# Designing a minibinder against arsenate reductase

The target is arsenate reductase from an unclassified Psychromonas.

Target sequence: MSRSSSLNVLFLCTGNSCRSQMAEGFANELKIPNVNFFSAGTEPQELNEIAVSVMQEVEIDISKHRSKTPLELGDIKFDFVFTVCDSANKACPAYFNDSTVICHLFDDPPFMAKGLNDTQDIMNCYRYVRDEIGVWIVALSNSILSENQRVLSQS

Starting binder sequence: SYLEVVQRIRRSARRQVRQLQEAGDRAGLRRFARAKKRRFELFLSFDDEDVRRQARSMIAELERLIRQ

Structure prediction before any mutation:
Amino acid sequence: MSRSSSLNVLFLCTGNSCRSQMAEGFANELKIPNVNFFSAGTEPQELNEIAVSVMQEVEIDISKHRSKTPLELGDIKFDFVFTVCDSANKACPAYFNDSTVICHLFDDPPFMAKGLNDTQDIMNCYRYVRDEIGVWIVALSNSILSENQRVLSQS
Amino acid sequence: SYLEVVQRIRRSARRQVRQLQEAGDRAGLRRFARAKKRRFELFLSFDDEDVRRQARSMIAELERLIRQ
Repeated sequence: MSRSSSLNVLFLCTGNSCRSQMAEGFANELKIPNVNFFSAGTEPQELNEIAVSVMQEVEIDISKHRSKTPLELGDIKFDFVFTVCDSANKACPAYFNDSTVICHLFDDPPFMAKGLNDTQDIMNCYRYVRDEIGVWIVALSNSILSENQRVLSQS
Repeated sequence: SYLEVVQRIRRSARRQVRQLQEAGDRAGLRRFARAKKRRFELFLSFDDEDVRRQARSMIAELERLIRQ
């Protein structure tokens, strides 16, 4: 069967260490058939351990995820690219001319936590953004499913 | 599944409500509840009755917190 029976969705941020990894984690947990979810970063950085910890609190294990560039994902044609930080949004046209690119920015948890010393206050910055991403992913699934059906019905 | 993720988000919201209540931060609690209610309202049009039911239940809880 041709690849055209599946949708490929990319979540793109700068570091691929926190927000895009959370998005991929939630999206995979939805178990949507015939949709493949990926994440990448324009300037990959180590997977954020606080992001891993707060995702585990909602029973989603991203501890084995790896930060990587879009090129490291190989020769994948993406139907949708969601940019989740501003610098990724500015870089995205150069990478993904043939994809539908949609911007949906989230606050940066490391930046929100800057200057905080209490562990729970720091964790709460990440929990807030995690839950905003989670809600967004659930809501987005209707849009992805509707677009998937429209794409598959075009011959 | 959608329902499992919605349930996990609901549990997280309830945990955060408890933290704000224990801190005595009533203004923060009302701000959180209003914002979170708007998020769960997105699920009221979902084509899954269990998801809609979970959303309505959470919205009702959040509305009570806003009124206090």

Every structure and binding outcome here is a computational prediction, and none comes from a laboratory measurement.

## Variant 1

Q: Binder S12, in the first helix, hydrogen-bonds to target R130 and D131. What does S12A do?

A: The variant is predicted to bind far worse, and the starting design remains the parent sequence. No reliable bound arrangement emerges. Alanine lacks serine's hydroxyl, so the starting interface may depend on those hydrogen bonds.

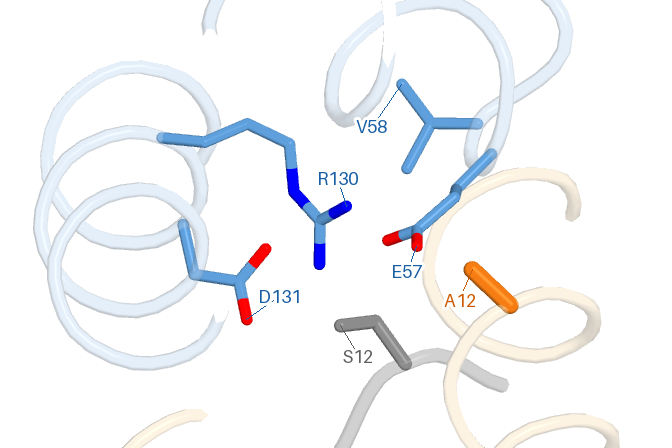
S12A is shown near target E57, V58, R130 and D131, with the old side chain gray, the new one orange and target residues blue. These views use one predicted model apiece and draw its polar contacts as dashes; the text counts only contacts that most of the models share.

## Variant 2

Q: Binder Y2, in the first helix, rests against target L30, I32 and S141. In the second helix, R39 lies against target E132 and V135, forming a salt bridge with E132, while L42 grazes V135. How does Y2W+R39W+L42M fare?

A: Predicted binding is much worse, so the parent stays. The binder finds no convincing placement. Two bulky tryptophans may be hard to accommodate, but no single substitution can be blamed.

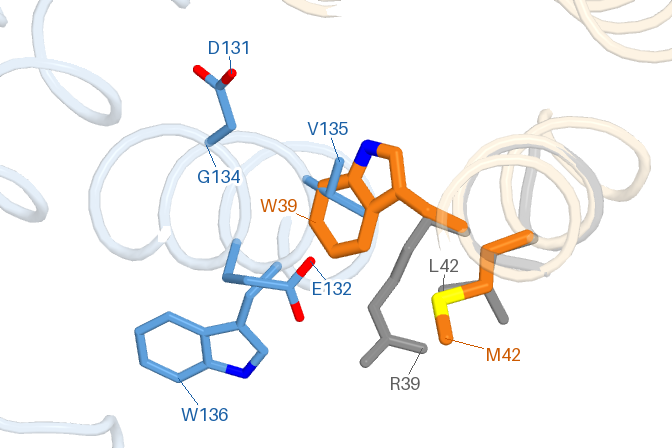
R39W and L42M are overlaid on the parent's pose near target E132, V135 and W136.

## Variant 3

Q: Binder I9, in the first helix, sits on target G134 and V135. Y2 touches target L30, I32 and S141, and L42 brushes V135. What follows from Y2H+I9E+L42K?

A: This combination is predicted to bind far worse and is dropped. Its position on the target is uncertain. One possible cause is placing charges against a nonpolar patch, where they lose contact with water.

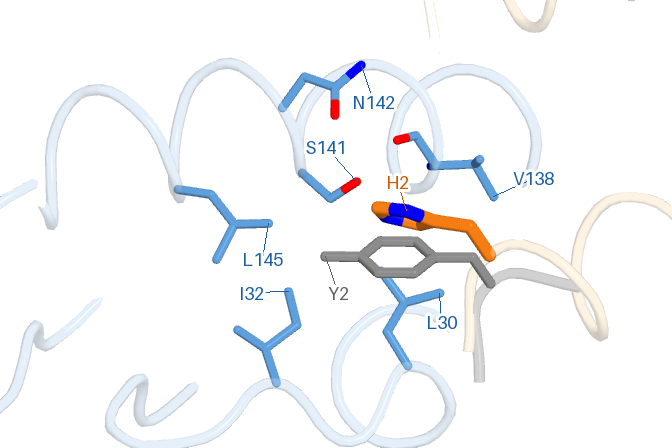
Y2H is overlaid on the parent's pose near target L30, I32 and S141.

## Variant 4

Q: In the binder's first helix, V5 nestles among target F26, E29, L30 and V138, and R11 forms a salt bridge with target E59. Binder loop residue F46 covers target V138 and N142. What about V5R+R11K+F46L?

A: The parent is kept, as the variant is expected to bind much worse. No dependable complex is modelled. A long, charged arginine plausibly suits valine's largely hydrophobic site poorly, though the other substitutions may contribute.

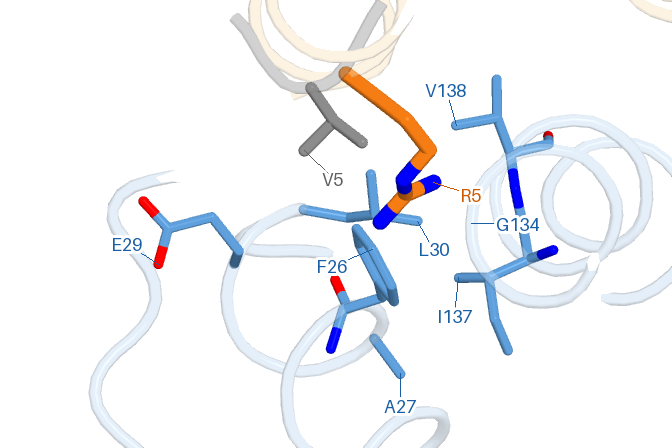
V5R is overlaid on the parent's pose near target F26, E29, L30 and V138.

## Variant 5

Q: Binder I9 lies against target G134 and V135. What is the effect of I9A alone?

A: Binding is predicted to be far worse, leaving the parent unchanged. The docking becomes uncertain. Target glycine has no side chain to offer, so the binder probably needs more bulk than alanine supplies to fill the space above it.

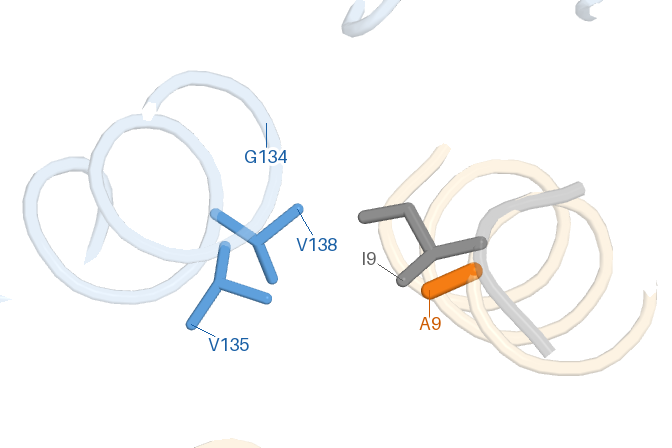
I9A is overlaid on the parent's pose near target G134, V135 and V138.

## Variant 6

Q: Binder R8, in the first helix, contacts target E29, V58 and E59, with a salt bridge to E29. R39 pairs with target E132 and touches V135, and F46 meets target V138 and N142. How does R8Y+R39K+F46Y compare?

A: It is predicted to bind much worse and is set aside. There is no trustworthy pose to inspect. Removing a positive charge between two target glutamates could be costly, but that substitution is not tested alone.

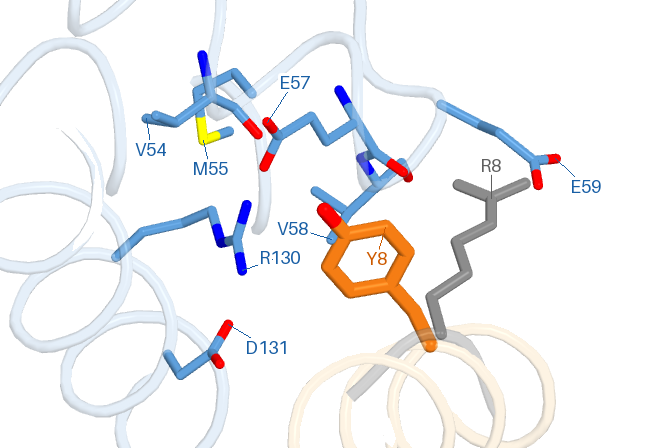
R8Y is overlaid on the parent's pose near target V58, E59 and R130.

## Variant 7

Q: Binder S1 makes a backbone hydrogen bond with target E29, and Y2 touches target L30, I32 and S141. F43, in the binder's second helix, rests on target V135 and V138. What does S1Y+Y2N+F43W do?

A: Far worse binding is predicted, and the parent stands. The binder has no well-defined placement. Tryptophan might crowd the two valines, although the altered N-terminus could also be responsible.

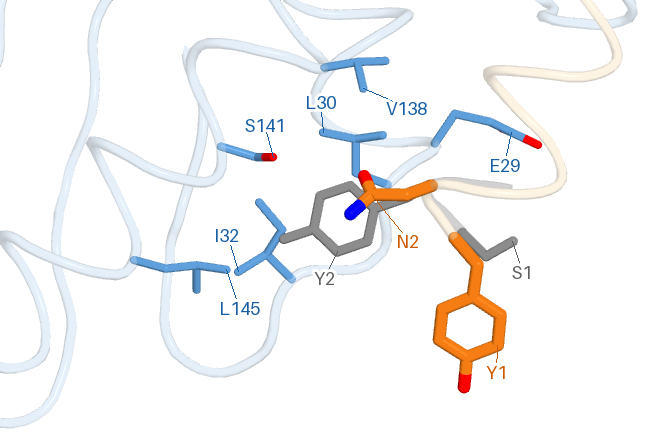
Y2N and S1Y are overlaid on the parent's pose near target E29, L30, I32 and S141.

## Variant 8

Q: Binder R39 forms a salt bridge with target E132 and leans on V135. What is the effect of R39N alone?

A: The variant is predicted to bind far better and becomes the parent sequence. N39 hydrogen-bonds to target E132 and still touches V135. Binder Y2 gains contact with target L145, and binder Q16 with target R127. The shorter side chain may let the helices settle more favorably while keeping a polar partner for the glutamate.

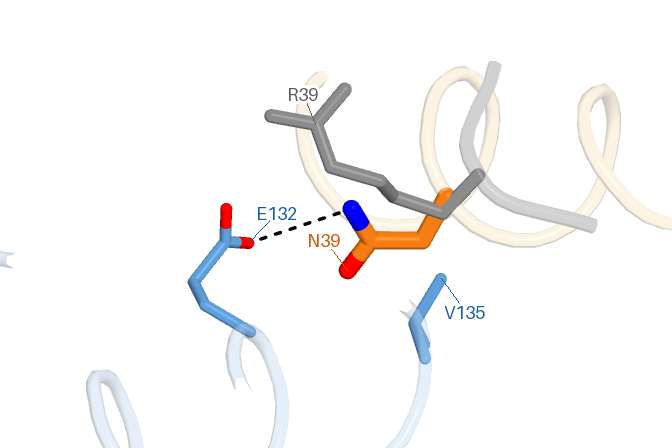
R39N is shown near target E132 and V135.

## Variant 9

Q: Binder R11 makes a salt bridge with target E59. How does R11S fare?

A: Predicted binding is better, and R11S is carried forward. S11 has no persistent target contact, while binder K36 switches its salt bridge from target D131 to E132. These contacts do not clearly explain the gain, but the bridge from R11 appears dispensable here.

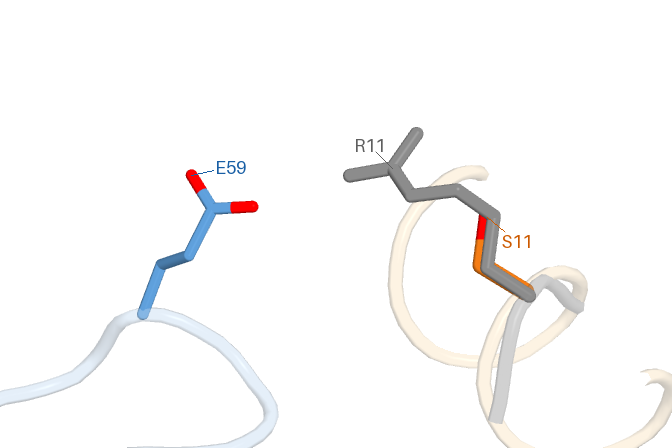
R11S is shown near target E59.

## Variant 10

Q: Binder S1 bonds through its backbone to target E29, I9 sits on target G134 and V135, and loop residue D47 only skims target N142. What comes of S1G+I9S+D47K?

A: The variant is predicted to bind far worse, so the parent is retained. No credible bound structure results. Shrinking position 9 may leave a gap, as suspected for I9A, though the three effects cannot be separated.

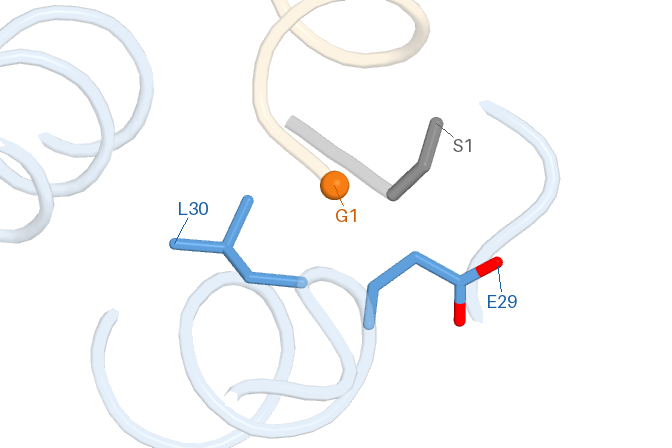
S1G is overlaid on the parent's pose near target E29 and L30.

## Variant 11

Q: Binder I9 contacts target G134 and V135. What does I9M alone do?

A: It is predicted to bind worse and is not adopted. M9 keeps both contacts and reaches target D131. Binder L42 now rests on target V135, and K36 returns from target E132 to D131, but S12 loses its hydrogen bond to D131. In this parent, the longer methionine may disturb the neighboring polar contacts.

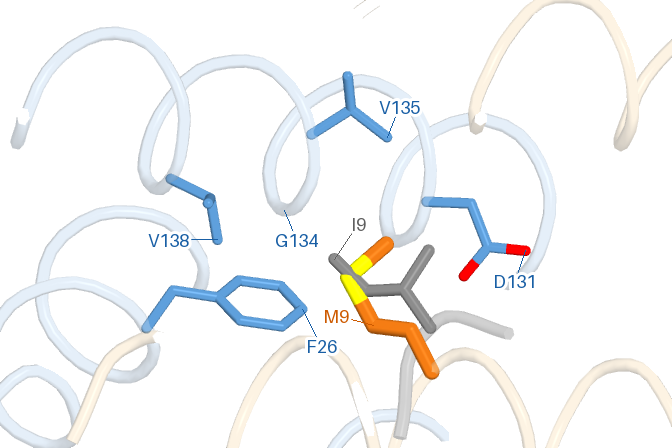
I9M is shown near target F26, D131, G134 and V135.

## Variant 12

Q: Binder Y2 now rests on target L30, V6 in the first helix on target V138, and F46 on target V138 and N142. What about Y2F+V6E+F46Y?

A: Much worse binding is expected, and the parent carries on. The predicted placement is unreliable. The aromatic swaps are conservative, so putting a charge against target V138 is a plausible but unproven cause.

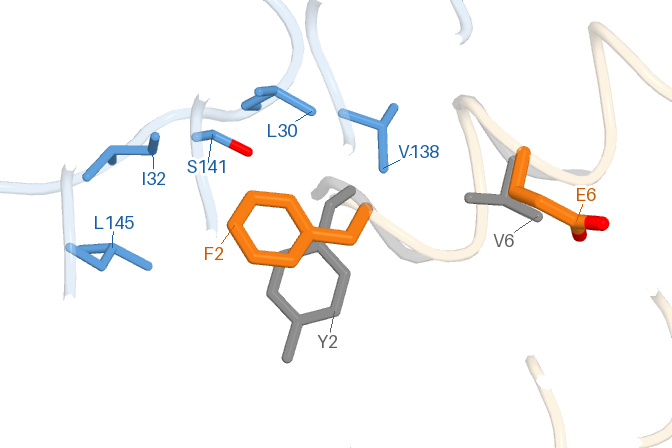
Y2F and V6E are shown near target L30, I32, V138 and S141.

## Variant 13

Q: Binder Y2 touches target L30, S11 has no lasting contact, and F46 covers target V138 and N142. How does Y2P+S11R+F46Q compare?

A: This variant is predicted to bind better and becomes the parent. P2 still touches target L30, and R11 restores the salt bridge to target E59. Q46 rests on target V138 and hydrogen-bonds to its backbone and to N142.

Elsewhere, binder S1 gains a backbone bond to target L30, K36 pairs with target D131, and I9 shifts from target V135 to F26. Binder V5 loses target L30, and S12 loses its bond to target D131. Proline often suits the start of a helix, and glutamine suits a partly polar site, but the credit belongs to the combination.

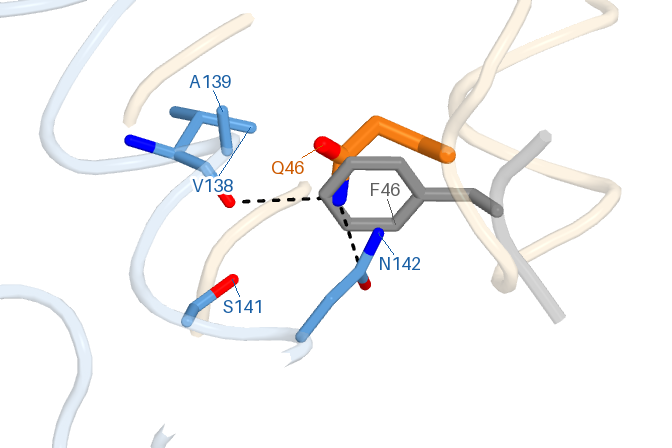
F46Q is shown near target V138, S141 and N142.

## Variant 14

Q: Binder I9 now contacts target F26 and G134, S12 hydrogen-bonds to target R130, and R14, also in the first helix, has no stable contact. What does I9M+S12A+R14E do?

A: Better binding is predicted, and all three substitutions pass into the parent. M9 touches target F26, D131 and G134, A12 meets target V58, and E14 makes no steady contact. Binder Q16 gains a hydrogen bond to target N124, and binder E4 no longer sits near the like-charged target E29. Binder Q46 loses both its hydrogen bonds.

I9M and S12A each lowered predicted binding alone in earlier parents. Here S12 has already lost its bond to target D131, so replacing it may cost less and make room for methionine. R14E could also contribute.

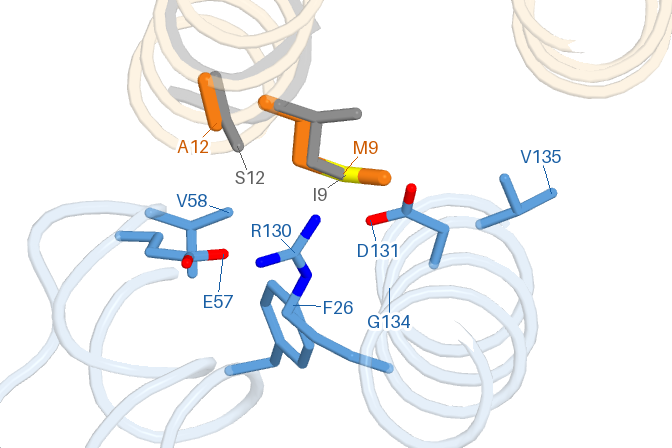
I9M and S12A are shown near target F26, V58, R130, D131 and G134.

## Variant 15

Q: Binder R11 and R15, both in the first helix, form salt bridges with target E59, and R15 also bonds to the backbone of target E57. Binder N39 hydrogen-bonds to target E132 and touches V135. What follows from R11P+R15A+N39Q?

A: The variant is predicted to bind far worse and is discarded. Q39 preserves the contacts of N39, but P11 and A15 hold none. Binder V6, R8 and A12 lose packing against target V138, E59 and V58, respectively. Binder Q46 regains its bond to the target V138 backbone, while E4 again approaches target E29. Losing both bridges, together with a proline inside the helix, probably loosens this side of the interface.

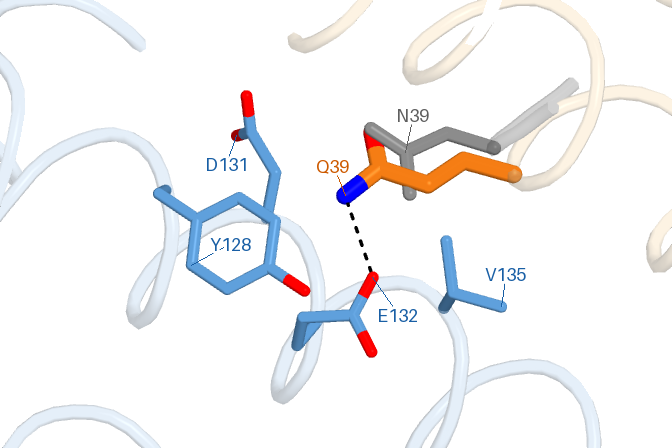
N39Q is shown near target D131, E132 and V135.

## Variant 16

Q: Binder P2 touches target L30, R15 engages target E57 and E59, and N39 meets target E132 and V135. How does P2E+R15K+N39R fare?

A: Predicted binding is much worse, so the parent holds. E2 contacts target V138 and hydrogen-bonds to S141. R39 lies against target D131, E132 and V135, with a salt bridge to E132, but K15 holds no contact. Binder A12 loses target V58, and K36 sits near the like-charged target R130. Undoing R39N and losing the bonds of R15 are both plausible causes.

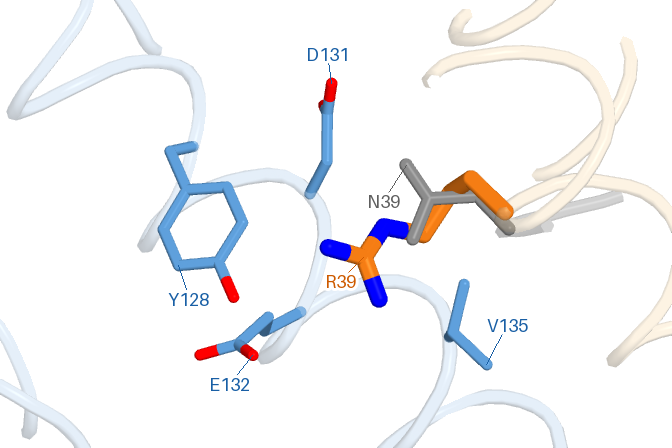
N39R is shown near target D131, E132 and V135.

## Variant 17

Q: Binder D47 now rests against target N142 and hydrogen-bonds to it through its own backbone. What does D47E do?

A: The variant is predicted to bind about as well, and the parent is kept. E47 still touches target N142 without the hydrogen bond, while binder Q46 gains one to the target V138 backbone. The two changes may offset each other.

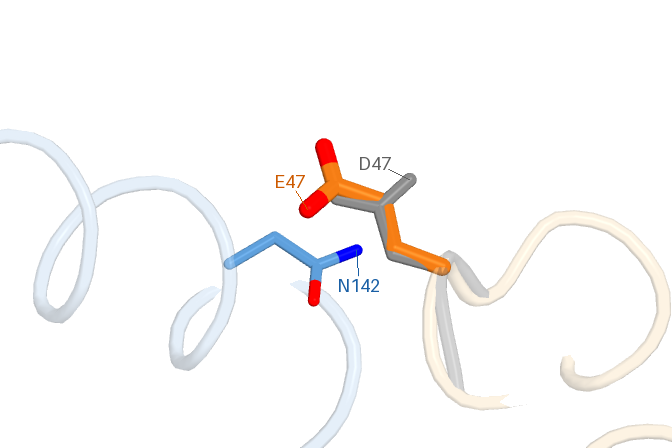
D47E is shown near target N142.

## The final design

Variant 14 is the best overall, carrying Y2P+I9M+S12A+R14E+R39N+F46Q relative to the start. It is predicted to bind far better than the starting design, with a confidently modelled interface.

Final binder sequence: SPLEVVQRMRRAAERQVRQLQEAGDRAGLRRFARAKKRNFELFLSQDDEDVRRQARSMIAELERLIRQ

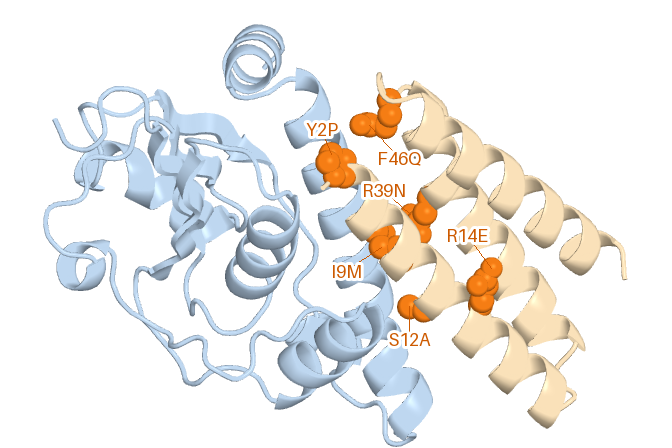
The final complex is shown with the target pale blue, the binder pale orange and the side chains that differ from the start as orange spheres.

## What this target wants from a binder

The predictions favor a nonpolar center, with binder V5, V6, M9, L42 and F43 covering target F26, G134, V135 and V138, and P2 touching target L30. Position 9 appears to need a sizable hydrophobic side chain, with the choice of isoleucine or methionine depending on context. Position 12 is also context-dependent: serine is favored at the start, while the final design has alanine against target V58.

At the acidic edge formed by target E29, E57 and E59, the favored design has arginines at binder positions 8, 11 and 15, although R11 is dispensable in an earlier parent. Short, neutral asparagine at position 39, facing target E132, is the clearest single gain. Binder Q46 and D47 supply polar side chains beside target N142, and glutamate serves about equally well at 47.

The predictions argue against shrinking position 9 or returning arginine to position 39. They also caution against charges at positions 5, 6 and 9, a mid-helix proline and the loss of R15, though that evidence comes only from combined substitutions.